The surface covered by this antibody Fv is a largely helical patch on a bacterial anti-sigma factor, where charged side chains lie among aromatic ones and a loop forms one edge. All structures and binding effects described here are computed, and none has been measured.

Target sequence: MKQTDEITIKLGKDEALVLFEFLSRINDKDSKEIFEDQAEQKTLWILEGQLEKQLVEPFKPDYKDIIKEARNKIRDEE

Starting Fv: VH: QVQLVQSGAEVKKPGASVKVSCKGSGYHLMRGAMHWVRQAPGQRLEWIGEIEGYNGDTKYNQKFKGRVTLTVDISASTAYMELSSLRSEDTAVYYCARNRVIAYQGEVIWIWGQGTLVTVSS VL: DVVMTQSPLSLPVTPGEPASISCRSSQSVVDGDPLNILNWYLQKPGQSPQLLIYGISIRASGVPDRFSGSGSGTDFTLKISRVEAEDVGVYYCMQLRDSVLTFGQGTKVEIK

Predicted starting complex, target first:
């Protein structure tokens, strides 16, 4: 058992979808202004990769509707 | 412009080893996995294995387990495939390839290297 | 182990005619499993494979709408509504299953 080596985080499917799309976008930007250092950037690359392996919705024909609905459920009122 | 550029053709004798390099640009190696695939003359594409960029974890086709080693050098932006105990049947074009999911655009692409011919002959 | 079987293995066509390629998997493509995906690739002579269709039916960026994919379970089809000269090459179906990529034998499409 490797409790000191790893932690587990639980996200709902909607949260995971929104987070993955955000990470896909932000990790494509070349903006050093938002990071204290590269350790933050590398951590986001790792998180993006792990979410990618957990999500099938980006490979579905209705992905754009799925992500729109996920965002609507999470957002506070406009 | 995401690219994978592989090392040049190799000619080897049976029993030798070969190490093929795959240098990536435009999409960081830590952002996912790299696959290796080969194609012998006139044959189908055959998967060799996968390596995760961020931690180096590997999965191998059982056919090659024990003879193949996949590694990454993040600082050099380069993945490597080493195949040992070469046989004439290992003559093939070897490809590196990786998936890129562009979720905010609703797109999936695959990037393939140009291929590396490895010829194993007596 | 997954086995992918394509039919036909050779497909001579006249330009402007439709073409249809079937692919059967020994292991079902499980809808809703991120590690169980079905793709189609074209390998033109002397080139690396290029993605045509991913997720059974989604055209990759830049792929003409004359290409379409369909199927479920173990049976899948790639259709070309009007074959053009640039469509020649070898077509492969591929199942990604638990990180493993398994390719079909290929279907050689050529102009007769």
């Amino acid at each position: 058992m490797k409790q000191t080596d790893e932690i587990t985080i639980k996200l709902g499917k909607d949260e995971a979808l929104v987070l993955f799309e955000f990470l896909s976008r932000i990790n494509d930007k070349d903006s050093k202004e938002i990071f204290e250092d590269q350790a933050e950037q590398k951590t986001l690359w790792i998180l993006e990769g792990q979410l990618e392996k957990q999500l099938v919705e980006p490979f579905k024909p209705d992905y754009k509707d799925i992500i729109k609905e996920a965002r609507n459920k999470i957002r506070d009122e406009e | 412009q995401v690219q994978l550029v592989q090392s040049g053709a190799e000619v080897k004798k049976p029993g030798a080893s070969v190490k093929v390099s795959c240098k990536g640009s435009g999409y960081h190696l830590m952002r996912g996995a790299m696959h290796w695939v080969r194609q012998a003359p006139g044959q189908r594409l055959e998967w060799i294995g996968e390596i995760e960029g961020y931690n180096g974890d590997t999965k191998y086709n059982q056919k090659f387990k024990g003879r193949v080693t996949l590694t990454v050098d993040i600082s050099a932006s380069t993945a490597y495939m080493e195949l040992s105990s070469l046989r004439s049947e290992d003559t093939a074009v070897y490809y590196c390839a990786r998936n890129r999911v562009i979720a905010y655009q609703g797109e999936v692409i695959w990037i393939w290297g140009q291929g590396t011919l490895v010829t194993v002959s007596s | 182990d997954v086995v992918m079987t394509q039919s036909p293995l050779s497909l001579p066509v006249t330009p402007g005619e439709p073409a249809s390629i079937s692919c059967r998997s020994s292991q079902s493509v499980v809808d809703g499993d991120p590690l169980n995906i079905l793709n189609w690739y074209l390998q033109k002579p002397g080139q690396s494979p290029q993605l045509l269709i991913y997720g059974i039916s989604i055209r990759a960026s830049g792929v003409p709408d004359r290409f379409s994919g369909s199927g479920s379970g173990t049976d899948f089809t790639l259709k070309i509504s009007r074959v053009e000269a640039e469509d020649v090459g070898v077509y492969y179906c591929m199942q990604l299953r638990d990180s493993v990529l398994t390719f079909g034998q290929g279907t050689k499409v050529e102009i007769k």

Numbering is sequential along each chain and follows no antibody scheme. Binder residues are marked heavy-chain or light-chain, and unmarked residues belong to the target. Each variant is built on the best design so far, the incumbent.

Heavy-chain Y104H replaces a CDR-H3 tyrosine that lies against target Glu21, Ser24, Arg25 and Asp28 and hydrogen-bonds to Asp28. Engineered into the starting design, the mutation is predicted to loosen binding. Histidine only grazes these residues, probably because its shorter ring can neither cover the helix face nor reach Asp28 for the bond.

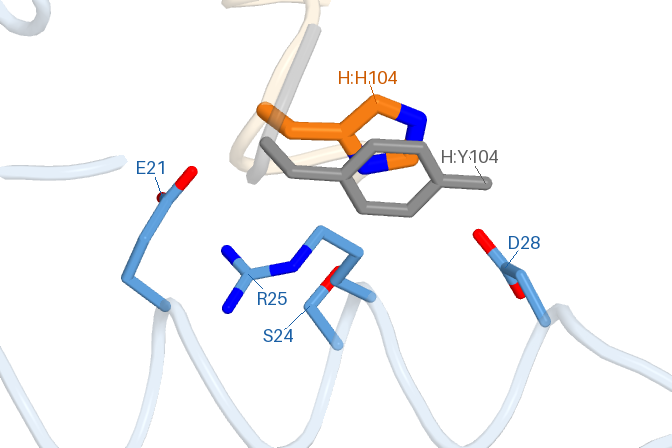
Heavy-chain Y104H beside Glu21, Ser24, Arg25 and Asp28, with the old side chain gray, the new one orange and target residues blue. Dashes in these pictures mark polar contacts in a single prediction; only those that persist from model to model count as bonds in the text.

Heavy-chain R31L alters a CDR-H1 arginine that forms salt bridges with Asp28 and Glu48, rests on Asn27 and Trp45, and hydrogen-bonds to the Asn27 backbone. The predicted affinity trails that of the incumbent by a wide margin. The variant cannot be placed reliably on the target, so its contacts are unknown, but leucine has no charge or side-chain donor to offer this acidic site.

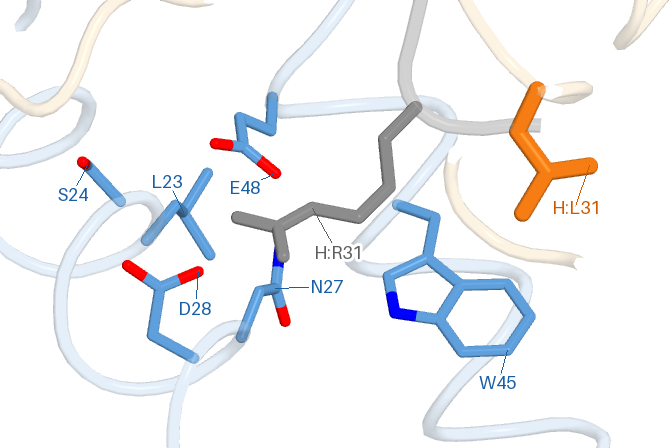
Heavy-chain R31L, overlaid on the incumbent's pose, near target Asn27, Asp28, Trp45 and Glu48.

Heavy-chain H28I changes a CDR-H1 histidine that leans on Trp45. With this mutation, the complex is expected to be less stable. Isoleucine makes no lasting contact. Heavy-chain Tyr27 now engages Asn27, Trp45 and Glu48, while heavy-chain Arg31 loses its hold on Asn27 and Asp28, which suggests that the branched side chain rearranges the loop at a net cost.

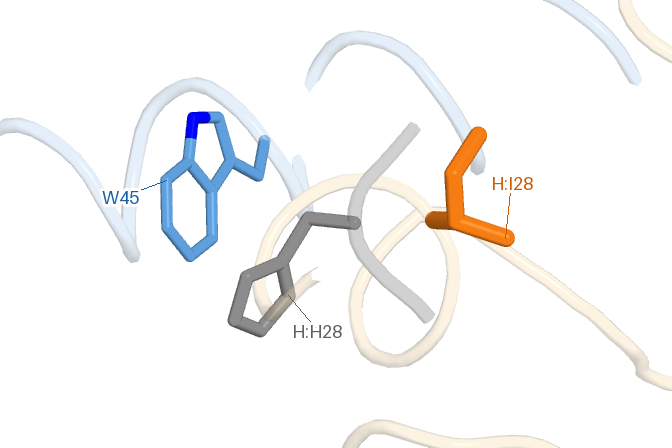
Heavy-chain H28I beside target Trp45.

Heavy-chain Y104S keeps a hydroxyl but removes the ring that spans Glu21, Ser24, Arg25 and Asp28. For this variant, computed binding is lower. Serine merely brushes Glu21 and Lys64, heavy-chain Ala103 loses its Phe20 contact and its bond to Ser24, and light-chain Ile37 leaves Phe59. A hydroxyl seems to be of little use here without the ring that positions it.

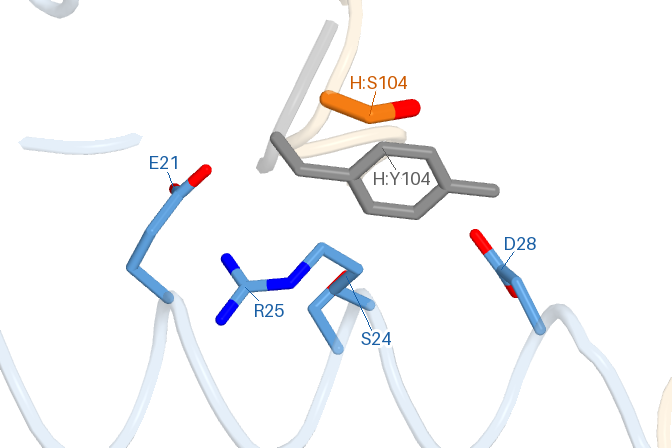
Heavy-chain Y104S with target Glu21, Ser24, Arg25 and Asp28.

Light-chain P34N replaces a CDR-L1 proline lying along Lys53, Gln54, Leu55 and Val56. Set against the incumbent, the variant is indistinguishable in predicted binding and is not kept. Asparagine holds no steady contact, but heavy-chain Val101 gains Pro58 and heavy-chain Ala103 gains Tyr63. Either these gains compensate or the proline contributes little.

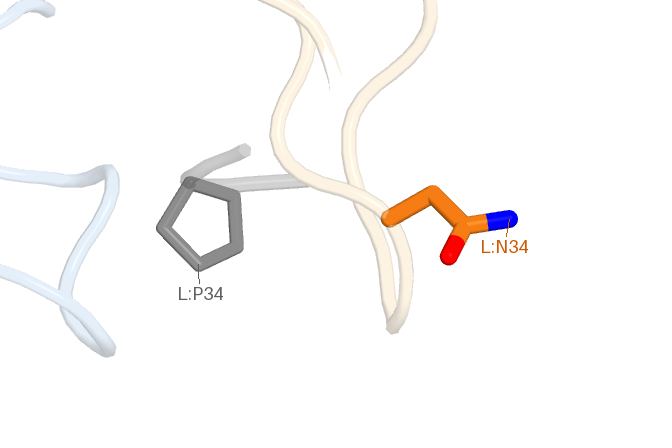
Light-chain P34N, with the earlier binder overlaid on the new pose and no target residue near enough to draw.

Heavy-chain E50G removes a CDR-H2 glutamate that has no persistent contact with the target. When it is introduced, modelled binding declines. Glycine makes no contact either, and a new touch between heavy-chain Ala103 and Tyr63 does not explain the result. Added flexibility or the loss of negative charge near Lys53 may be responsible.

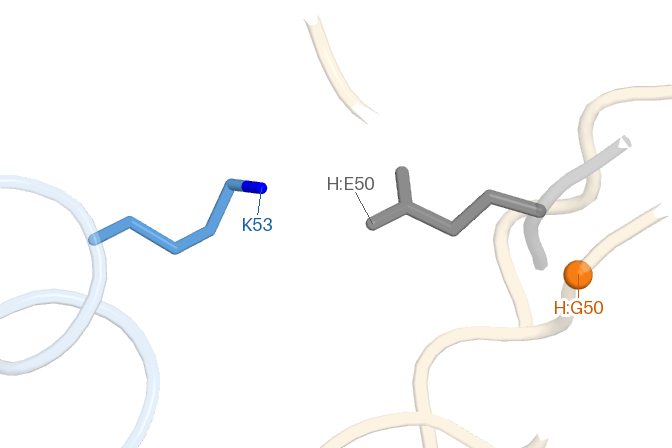
Heavy-chain E50G near target Lys53.

Heavy-chain A103Y enlarges a CDR-H3 alanine that sits against Phe20 and Glu21 while its backbone hydrogen-bonds to Ser24. The mutation loosens predicted binding. Tyrosine only skims Ser24 and Asp28, and heavy-chain Val101 loses its packing against Phe20 and Glu52. The ring is probably too large for the space and displaces the loop.

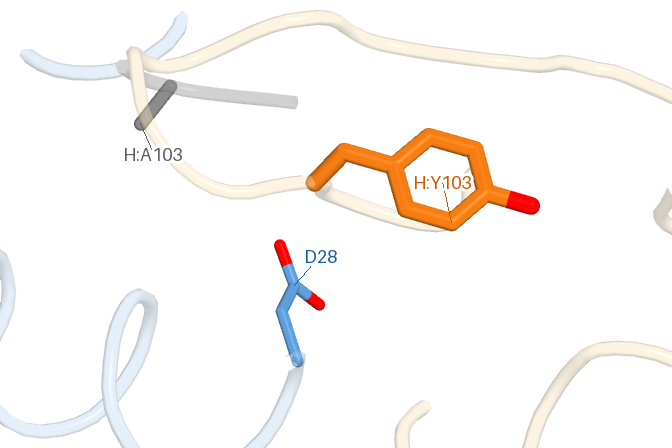
Heavy-chain A103Y near target Asp28, with the earlier binder overlaid on the new pose.

Heavy-chain Y104R puts a positive charge in place of the tyrosine that covers the helix from Glu21 to Asp28. The computed affinity falls short of the incumbent's. Arginine forms a salt bridge with Asp28 but does not reproduce the packing. Heavy-chain Ala103 also loses its bond to Ser24, and light-chain Ile37 its contact with Phe59. Charge pairing apparently cannot replace the broad aromatic surface.

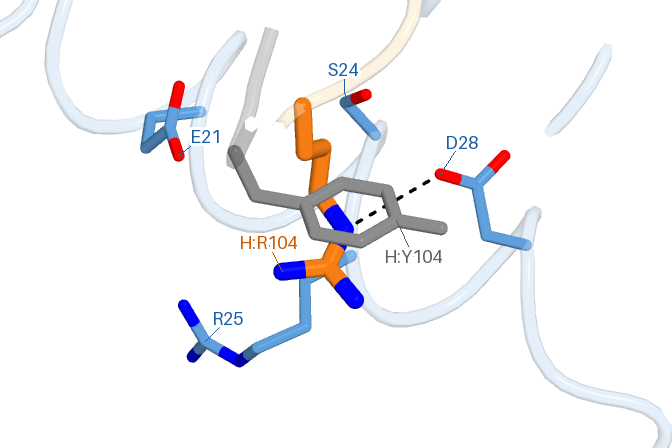
Heavy-chain Y104R with target Glu21, Ser24, Arg25 and Asp28.

Heavy-chain E52V replaces a CDR-H2 glutamate that lies against Lys53 and forms a salt bridge with it. Once the binder acquires it, the complex is expected to be more stable, and this variant becomes the incumbent. Valine scarcely reaches Lys53, but heavy-chain Tyr54 now meets Gly49, and heavy-chain Val101 gains Pro58 and a backbone hydrogen bond to target Glu52. Surface salt bridges often yield little net energy, and a smaller, neutral residue may let neighbouring loops settle closer.

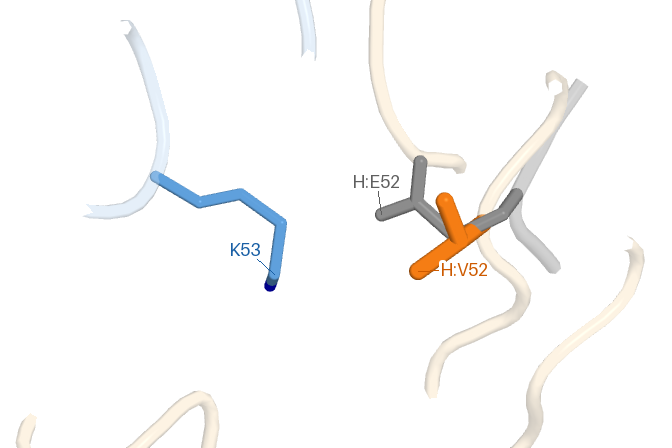
Heavy-chain E52V beside target Lys53.

Heavy-chain M30G removes a CDR-H1 side chain nestled against Lys42, Trp45 and Ile46. Predicted binding is lower than for the new incumbent. Glycine retains only a faint contact with Trp45. New hydrogen bonds form to Gln41 and Lys42, but heavy-chain Tyr54 leaves Gly49 and Gln50, and heavy-chain Glu50 loses a salt bridge to Lys53 present in the incumbent. Methionine likely serves as a hydrophobic anchor.

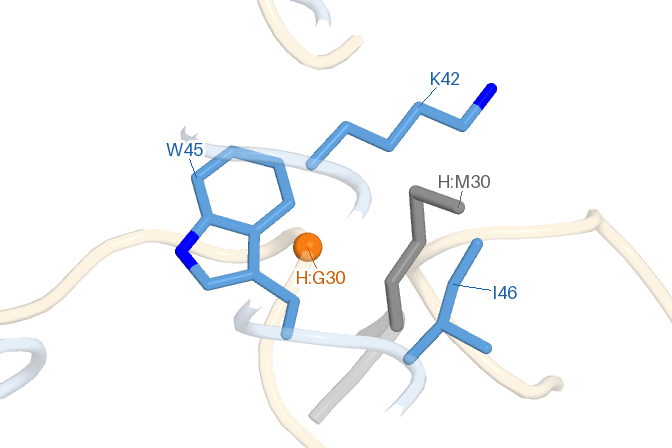
Heavy-chain M30G with target Lys42, Trp45 and Ile46.

Heavy-chain I102P alters a CDR-H3 isoleucine that only brushes Ser24 and Asp28. Compared with the incumbent, the variant is far inferior in modelled binding. Proline makes no steady contact and the binder shifts, so that heavy-chain Val101 loses its bond to target Glu52 and heavy-chain Ala103 leaves Phe20 and Glu21. Proline restricts the backbone and lacks an amide hydrogen, so it probably distorts the loop on both sides.

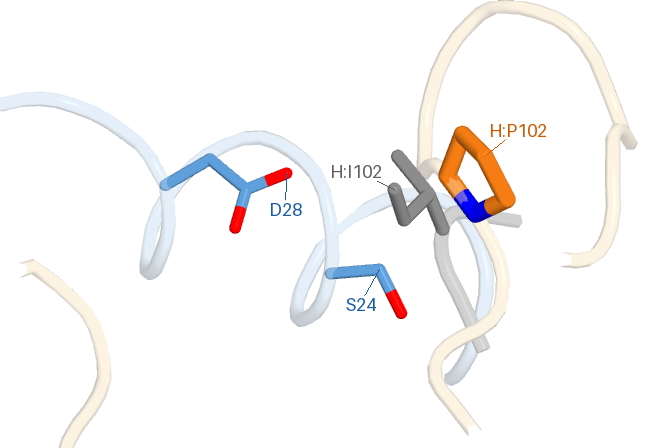
Heavy-chain I102P near target Ser24 and Asp28.

Light-chain D31F replaces a CDR-L1 aspartate that has no lasting target contact. On its introduction, predicted binding improves, and the mutation is carried forward. Phenylalanine lies against Val56 and Lys60, and light-chain Leu35 also reaches Val56. The added nonpolar burial seems to outweigh the contacts lost by light-chain Pro34 (Gln54, Leu55) and light-chain Ile58 (Phe59).

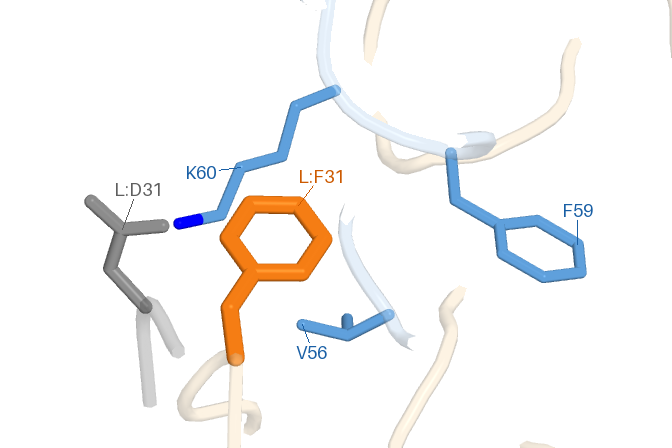
Light-chain D31F with target Val56, Phe59 and Lys60.

Heavy-chain N99Y enlarges a CDR-H3 asparagine that just reaches target Glu52 and Phe59. Built into the incumbent, the mutation tightens computed binding and is retained. Tyrosine packs against both residues, although heavy-chain Tyr104 gives up Glu21. The ring plausibly fills space that asparagine leaves open.

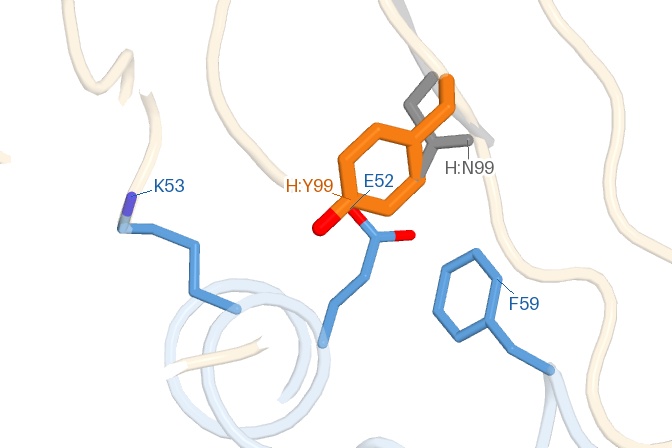
Heavy-chain N99Y with target Glu52, Lys53 and Phe59.

Heavy-chain Y104A truncates the tyrosine, which now rests on Ser24, Arg25 and Asp28 and still hydrogen-bonds to Asp28. The predicted affinity trails the incumbent's. Alanine has no steady contact and nothing else changes at the interface, which points to the value of the tyrosine's own interactions.

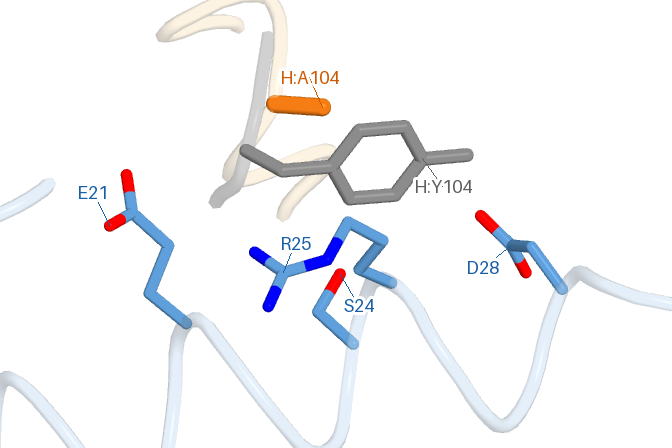
Heavy-chain Y104A with target Glu21, Ser24, Arg25 and Asp28.

Light-chain D33E lengthens a CDR-L1 aspartate that makes no persistent contact. The complex is expected to be about as stable as before, so the incumbent stands. Glutamate only grazes Gln54, consistent with a conservative change at the rim of the interface.

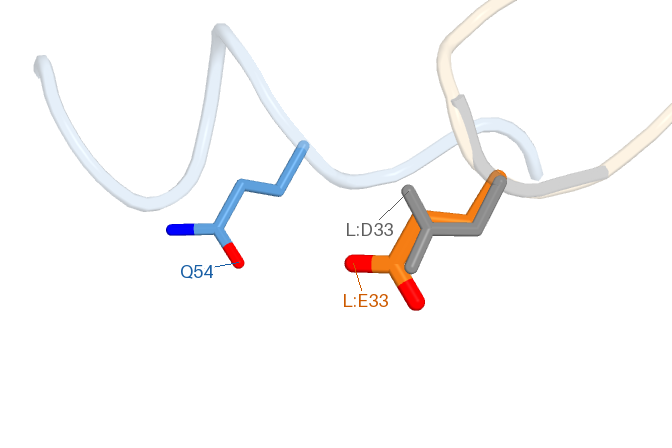
Light-chain D33E near target Gln54.

The best design combines heavy-chain E52V, heavy-chain N99Y and light-chain D31F. Its interface is modelled with confidence, and it is predicted to bind far better than the starting Fv.

Final Fv: VH: QVQLVQSGAEVKKPGASVKVSCKGSGYHLMRGAMHWVRQAPGQRLEWIGEIVGYNGDTKYNQKFKGRVTLTVDISASTAYMELSSLRSEDTAVYYCARYRVIAYQGEVIWIWGQGTLVTVSS VL: DVVMTQSPLSLPVTPGEPASISCRSSQSVVFGDPLNILNWYLQKPGQSPQLLIYGISIRASGVPDRFSGSGSGTDFTLKISRVEAEDVGVYYCMQLRDSVLTFGQGTKVEIK

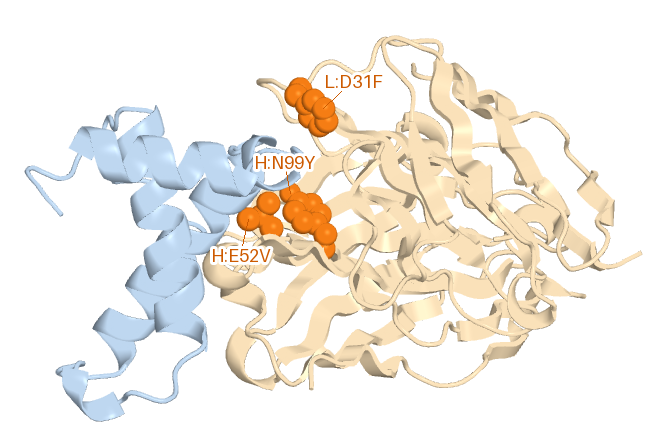
The whole final complex, with the target pale blue, the binder pale orange and side chains that differ from the start as orange spheres.

Around target Asp28, the predictions favor long side chains with matching polar groups: arginine at heavy-chain 31, which also bridges to Glu48, and tyrosine at heavy-chain 104, where histidine, serine, arginine and alanine all fall short. Near Trp45, they favor histidine at heavy-chain 28 and the hydrophobic reach of heavy-chain Met30. Around Val56 and Phe59, they favor aromatic rings at heavy-chain 99 and light-chain 31, alongside the nonpolar heavy-chain Val101. Beside Lys53, the preferred pairing is glutamate at heavy-chain 50 with a compact, neutral valine at heavy-chain 52.

Light-chain positions 33 and 34 tolerate the substitutions tried. The changes to avoid, on these predictions, are stripping the anchoring side chains, adding bulk at heavy-chain 103 and placing proline at heavy-chain 102, where CDR-H3 appears to need its shape to lie close against the helices.